Replacements in a minibinder for an XRE-family HTH domain

The target is the XRE-family HTH domain of a DNA-binding transcriptional regulator from Bacillota.

Target sequence: MRKPKHWGEKMIRELVLYIKSERMAQSLTMGELALKSGVSQKHISNIENKKVMPTIETLQKLARALGFDIALQVKVRKYSKKKDG

Starting binder sequence: ERRRRKLKIDLSEKQLESLAEFFVDDGFKEYIEELESGEYDGVYVDENGNELTIREVARSDFAEEIAKKFNIKLIQ

Co-folded model of the target and the binder:
């Protein structure tokens, strides 16, 4: 039985690649990023090597240590209960 | 307060669900089952008067809950 691939996995992988690229562009080691972000070096390594998928909160910590914010926005549908139709 | 560099990402409710479902064990499906075990009496409509399914209502509630938990900006 096949399940559709999760859209979230692809997006998270793209964010991880972006963050890794930013770390390398700034010539930071994983250890230096760990100190700046408060995320353990082991966790950063697992994230970059695709062994775990990070939380949004972890991605924000890494991004802020690299000098940017990840600004997620979602449009949420408003609804109400219709009286007796 | 918009002076810092930002990577802006616009998410649909479905995309946010996909992100949250990945990080929350058993994901949206179990969340829906929990909501559906509750009492849903009546018909729910959006701002345009379109009828919504229980799944659509639950998806919107789930999106709000996840957005709050992860500090994601809600847009209306």
């Amino acid at each position: 039985m096949r399940k559709p691939k999760h859209w979230g996995e692809k997006m998270i992988r793209e964010l991880v690649l972006y963050i890794k690229s930013e770390r390398m562009a700034q010539s930071l080691t994983m250890g230096e990023l760990a100190l700046k972000s408060g995320v353990s070096q082991k966790h950063i390594s697992n994230i970059e090597n695709k062994k775990v998928m990070p939380t949004i909160e972890t991605l924000q910590k890494l991004a802020r240590a690299l000098g940017f914010d990840i600004a997620l926005q979602v449009k949420v549908r408003k609804y109400s209960k219709k009286k007796d139709g | 307060e918009r002076r810092r560099r930002k990577l802006k990402i616009d998410l649909s409710e479905k995309q946010l669900e996909s992100l949250a479902e990945f990080f929350v064990d058993d994901g949206f499906k179990e969340y829906i089952e929990e909501l559906e075990s509750g009492e849903y009496d009546g018909v729910y409509v959006d701002e345009n008067g379109n009828e919504l399914t229980i799944r659509e209502v639950a998806r919107s509630d789930f999106a709000e809950e996840i957005a709050k938990k992860f500090n994601i900006k809600l847009i209306q």

All structures and outcomes here come from computational prediction, and real binding may differ.

1. What does Val45Ile/Glu64Lys do to the starting binder? The variant ranks higher and becomes the baseline. Ile45, in the second strand, keeps its backbone hydrogen bond to target Ser80 and its contact with Lys82, while Lys64, in the third helix, still touches target Val76. Binder Glu13 gains a salt bridge to target Arg77, which may help, though neither replacement can be credited alone.

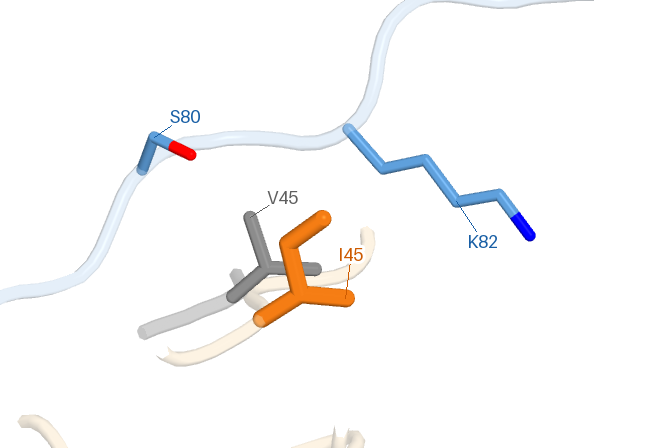
Val45Ile beside target Ser80 and Lys82, with the old side chain gray, the new one orange and target residues blue. Each close-up shows one of several predicted models, with close polar atoms joined by dashes; the description keeps to bonds found in a majority of the models.

2. How does Glu13His/Leu52Ile/Ala63Pro compare with this baseline? Predicted affinity decreases. In the first helix, His13 shifts toward target Val74 and Lys75, giving up the salt bridge and hydrogen bond to Arg77. Loop residue Ile52 keeps target Tyr79 but also loses Arg77. Pro63 reaches target Val74, yet proline may strain its helix.

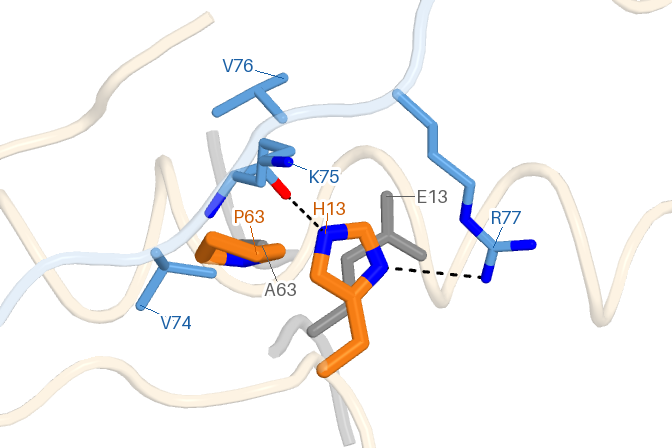
Glu13His and Ala63Pro with target Val74, Lys75, Val76 and Arg77.

3. What follows from Phe23Ile/Ile72Leu? It ranks worse. Ile23, in the first helix, meets target His6 instead of Ile56 and Leu72. The binder's loop residue 72 leaves target Leu72, Gln73 and Val74 for Trp7, Ile56 and Ile70. Both replacements stay hydrophobic, so the rearrangement suggests that shape matters here too.

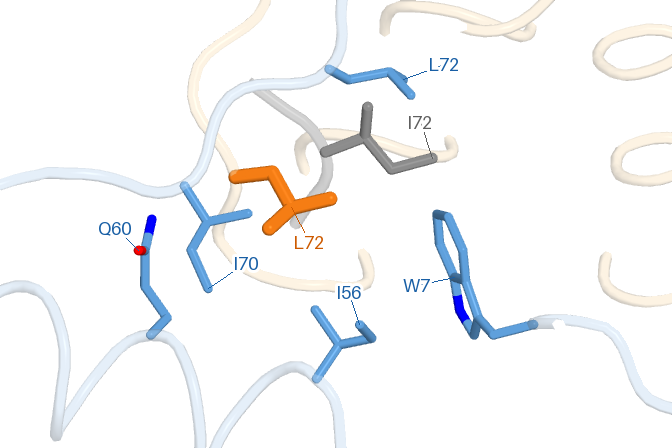
Ile72Leu with target Trp7, Ile56, Ile70 and Leu72, the old binder overlaid on the new pose.

4. How does Glu21Gly/Asp61Pro fare? It is far inferior by the score, and no reliable complex is predicted. Binder Glu21 has no consistent partner, but Asp61 hydrogen-bonds to target Tyr79, which a proline side chain cannot do. Both replacements also sit in helices, which glycine and proline tend to destabilize.

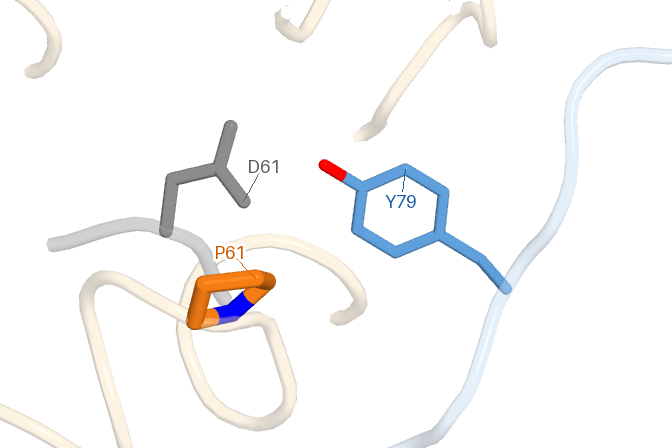
Asp61Pro near target Tyr79, overlaid on the baseline pose.

5. Does Glu56Lys/Ile75Val change the ranking? It stays about level, and the baseline is kept. Lys56, in the third helix, lies against target Arg77, which the glutamate only grazes. Val75, in the third strand, preserves the contact with target Gln73 and the backbone bonds to Val74 and Val76, so a smaller branched side chain appears sufficient.

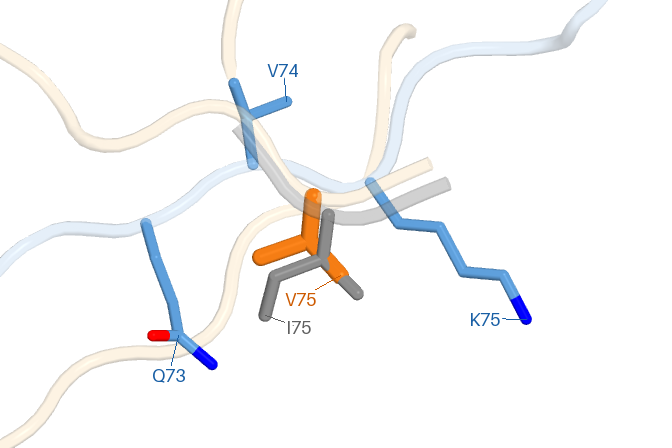
Ile75Val beside target Gln73, Val74 and Lys75.

6. What is the effect of Ile9Asp/Leu16Met/Tyr44Ser? Predicted affinity decreases sharply, with no dependable pose. Ile9, in the first strand, normally nestles among target Met11, Leu15 and Leu72, where burying a charge would probably be costly. Serine also removes the ring that rests on target Tyr79 and Lys81, and methionine alters the side chain facing target Val74.

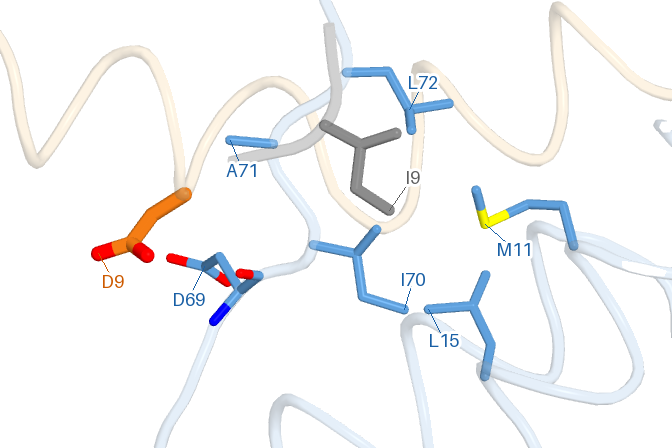
Ile9Asp near target Met11, Leu15 and Leu72, overlaid on the baseline pose.

7. Where does Leu7Lys/Leu11Arg rank? It ranks much lower, and the binder cannot be placed with confidence. In the baseline's first strand, Leu7 covers target Tyr18 and Phe68, and Leu11 covers target Leu72 and Val74. These nonpolar surfaces probably offer little to compensate for two positive charges.

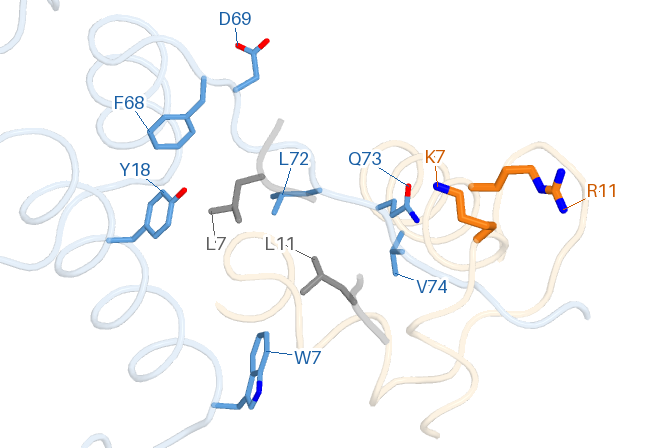
Leu7Lys/Leu11Arg near target Tyr18, Phe68, Leu72 and Val74, overlaid on the baseline pose.

8. What happens with Gln15Ser/Leu74Ala? Predicted affinity is essentially unchanged, so the baseline stays. Ser15, in the first helix, loses touch with target Trp7, but binder Lys14 picks up that contact, perhaps compensating. Ala74 still reaches target Val76, suggesting that this third-strand position does not need bulk.

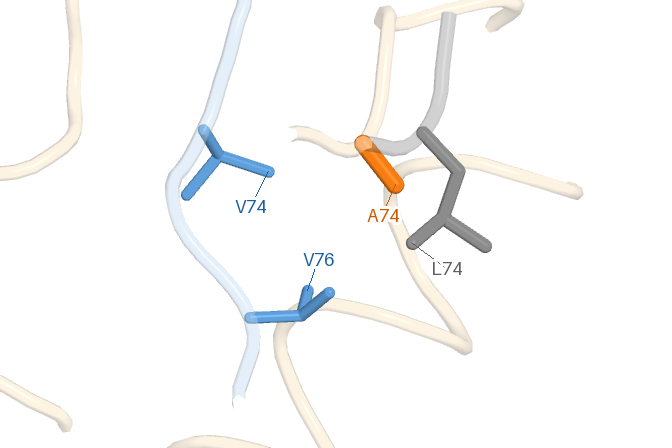
Leu74Ala beside target Val74 and Val76.

9. How does Tyr40Trp/Leu52Glu/Glu56Tyr perform? It is predicted to weaken binding greatly, leaving the pose uncertain. Binder Tyr40 and Glu56 have little target contact in the baseline, whereas Leu52 rests on target Arg77 and Tyr79. Losing that nonpolar packing is a plausible cause, though the two larger aromatic side chains could also disturb the binder.

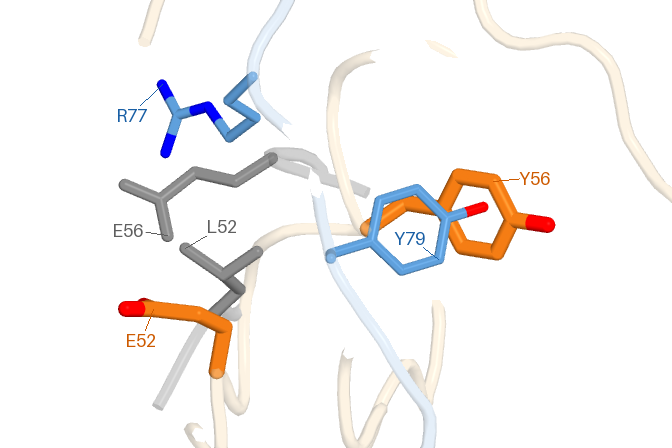
Leu52Glu/Glu56Tyr near target Arg77 and Tyr79, overlaid on the baseline pose.

10. What comes of Arg5Leu/Ile9Leu/Phe22Gln? The variant ranks far worse and has no convincing pose. Leucine cannot make the salt bridge from binder loop residue Arg5 to target Glu22. Glutamine removes the first-helix ring that covers target Gly8, Glu9, Ile12 and Met53. Leu9 remains hydrophobic near target Leu15 and Leu72, but its own effect cannot be separated.

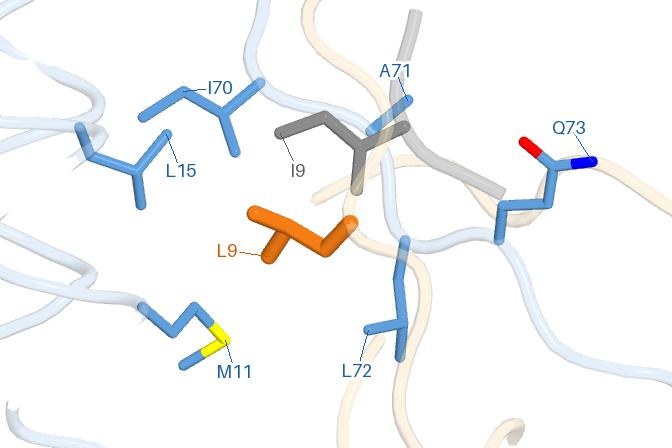
Ile9Leu with target Met11, Leu15 and Leu72.

11. What does the score make of Glu13Asp/Val43Thr/Leu74Asn? The variant is markedly inferior. Asp13 keeps the charge but loses its hold on target Val76 and Arg77, perhaps because it is too short. Thr43 retains its second-strand contacts with target Lys82. Asn74 still touches target Val76, although a polar amide may suit that neighbor poorly.

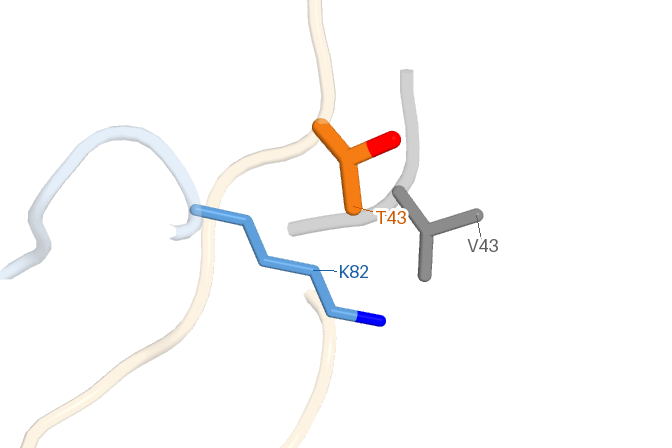
Val43Thr beside target Lys82, the old binder overlaid on the new pose.

12. How does Leu16Ile/Val24Gly affect the prediction? Predicted affinity increases, and both replacements enter the baseline. Ile16 touches target Val74 as leucine does, and loop position 24 has no steady partner before or after. Nearby, binder Leu19 gains target Ile56 and Phe23 gains Ile12 and Thr55, though Ile9 loses Met11. The first helix may settle more favorably against this largely hydrophobic patch.

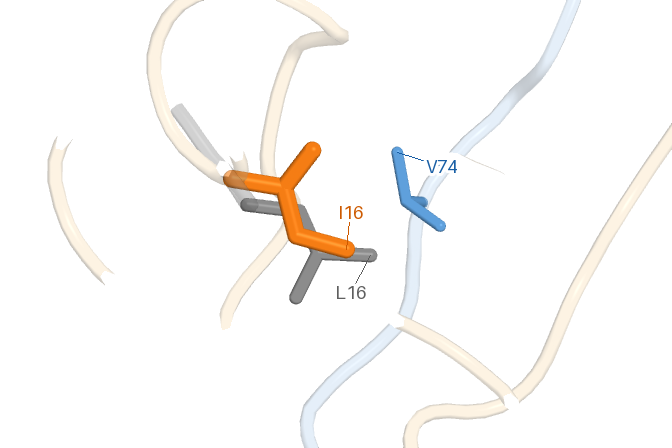
Leu16Ile beside target Val74.

13. What does Asp10Gly/Asp46Glu bring? It ranks far lower, without a trustworthy pose. Glycine removes the side chain that hydrogen-bonds to target Gln73 and may loosen the binder's first strand. Asp46 only brushes target Lys78 and Tyr79, making position 10 the likelier, though unproven, cause.

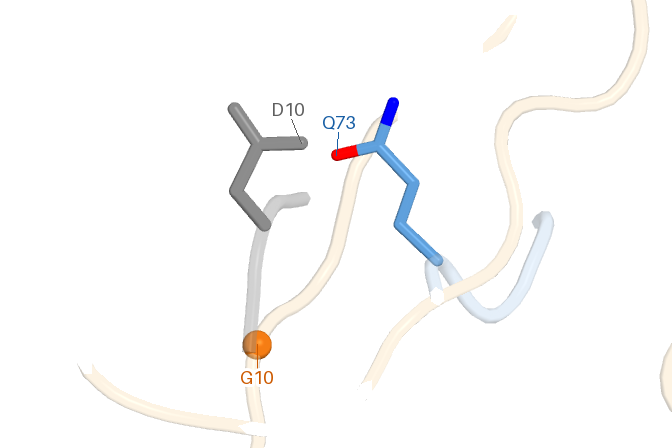
Asp10Gly beside target Gln73.

14. How does Arg5Asp/Tyr44Gln/Leu52Tyr measure up? Binding is predicted to weaken substantially, and the binder's placement is unclear. Asp5 would put a negative charge near target Glu22 in place of a salt bridge. Gln44 lacks the ring that lies on target Tyr79 and Lys81, and Tyr52 may fit less well than leucine against target Arg77 and Tyr79.

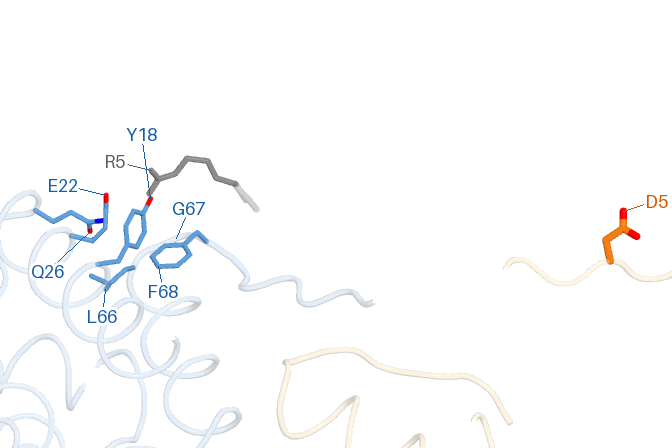
Arg5Asp near target Glu22 and Phe68, overlaid on the baseline pose.

15. What is the result of Lys8Glu/Phe23Tyr? It ranks about the same, and neither replacement is kept. Binder position 8 only skims the target with either charge. Tyr23 keeps the ring against target Ile12, Thr55 and Ile56 and adds a hydrogen bond to the Pro54 backbone, so the hydroxyl seems tolerated without clear benefit.

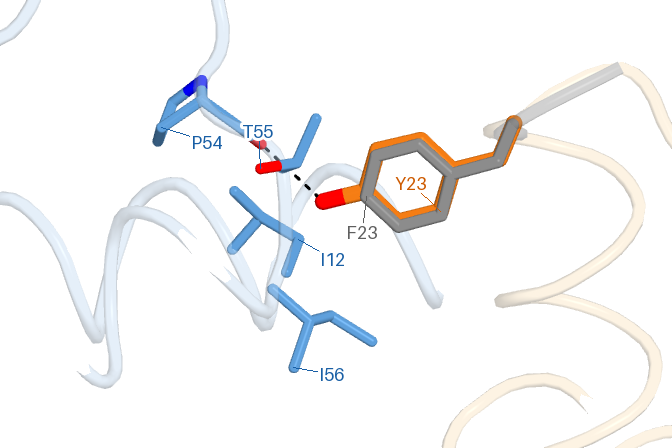
Phe23Tyr with target Ile12, Pro54, Thr55 and Ile56.

16. Where does Tyr31Lys/Ile32Val/Leu74Ile stand? It is superior by the score, and all three replacements are carried forward. Positions 31 and 32, in the second helix, make no steady target contact, while Ile74 still meets target Val76. Binder Lys6 and Glu56 gain contacts with target Ala71 and Arg77, respectively. Isoleucine's preference for strands might help, but the contacts do not clearly explain the gain.

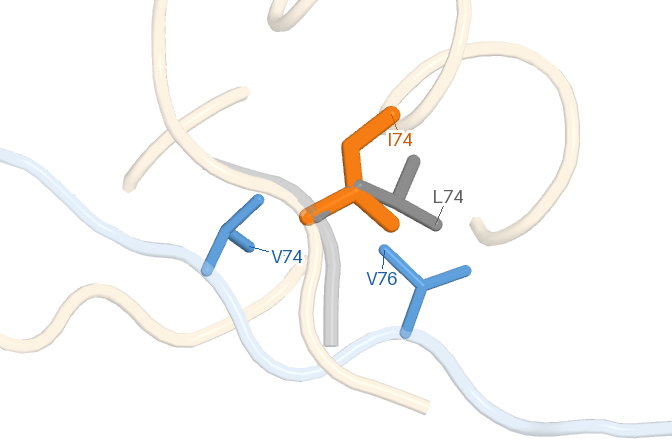
Leu74Ile beside target Val74 and Val76.

17. What does Glu56Leu/Ile75Leu do? Predicted affinity decreases steeply, and no pose is well supported. Leu56 cannot form the salt bridge that Glu56 now makes with target Arg77, although lysine was tolerated here in an earlier baseline. Leu75 lacks the beta branching shared by isoleucine and valine, which may support pairing with target Val74 and Val76. Either replacement could be responsible.

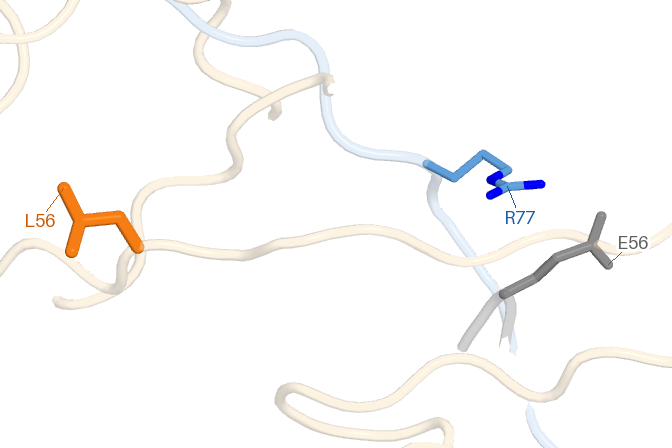
Glu56Leu near target Arg77, overlaid on the baseline pose.

The best design is variant 16, which ranks far higher than the start and has a confidently predicted interface. It carries Leu16Ile/Val24Gly/Tyr31Lys/Ile32Val/Val45Ile/Glu64Lys/Leu74Ile.

Final binder sequence: ERRRRKLKIDLSEKQIESLAEFFGDDGFKEKVEELESGEYDGVYIDENGNELTIREVARSDFAKEIAKKFNIKIIQ

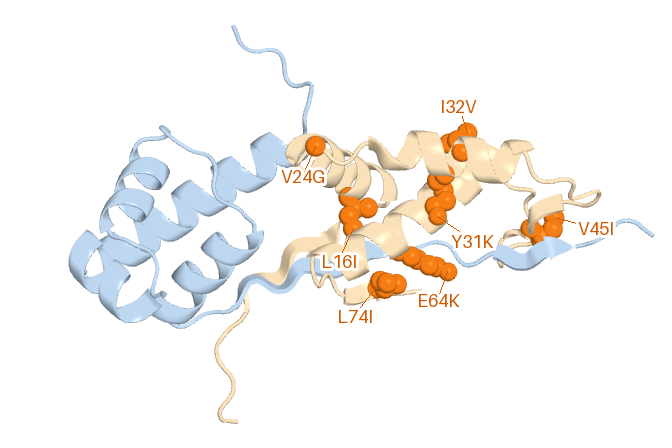
The whole final complex, with the target pale blue, the binder pale orange and side chains that differ from the start as orange spheres.

The predictions favor a binder whose strands pair with the target backbone from Asp69 to Val76 and at Ser80 and Lys82. Hydrophobic binder residues at 7, 9, 11, 16 and 19 cover target Ile12, Leu15, Tyr18, Phe68, Leu72 and Val74, with aromatic rings at 22 and 23 against target Ile12, Met53 and Ile56. Binder Ile72 follows the target strand, position 74 suits a nonpolar side chain, and 75 appears to prefer a beta-branched one. Binder Tyr44 and Leu52 flank target Tyr79.

The favored polar contacts join binder Arg5 to target Glu22, Asp10 to Gln73, Glu13 and Glu56 to Arg77, and Asp61 to Tyr79. Because every variant combines replacements, individual preferences remain inferences. On that evidence, the predictions argue against charges at binder positions 7, 9 and 11, proline in the third helix, glycine in the first strand, shortening Glu13, and removing Arg5 or the rings at 22, 23 and 44.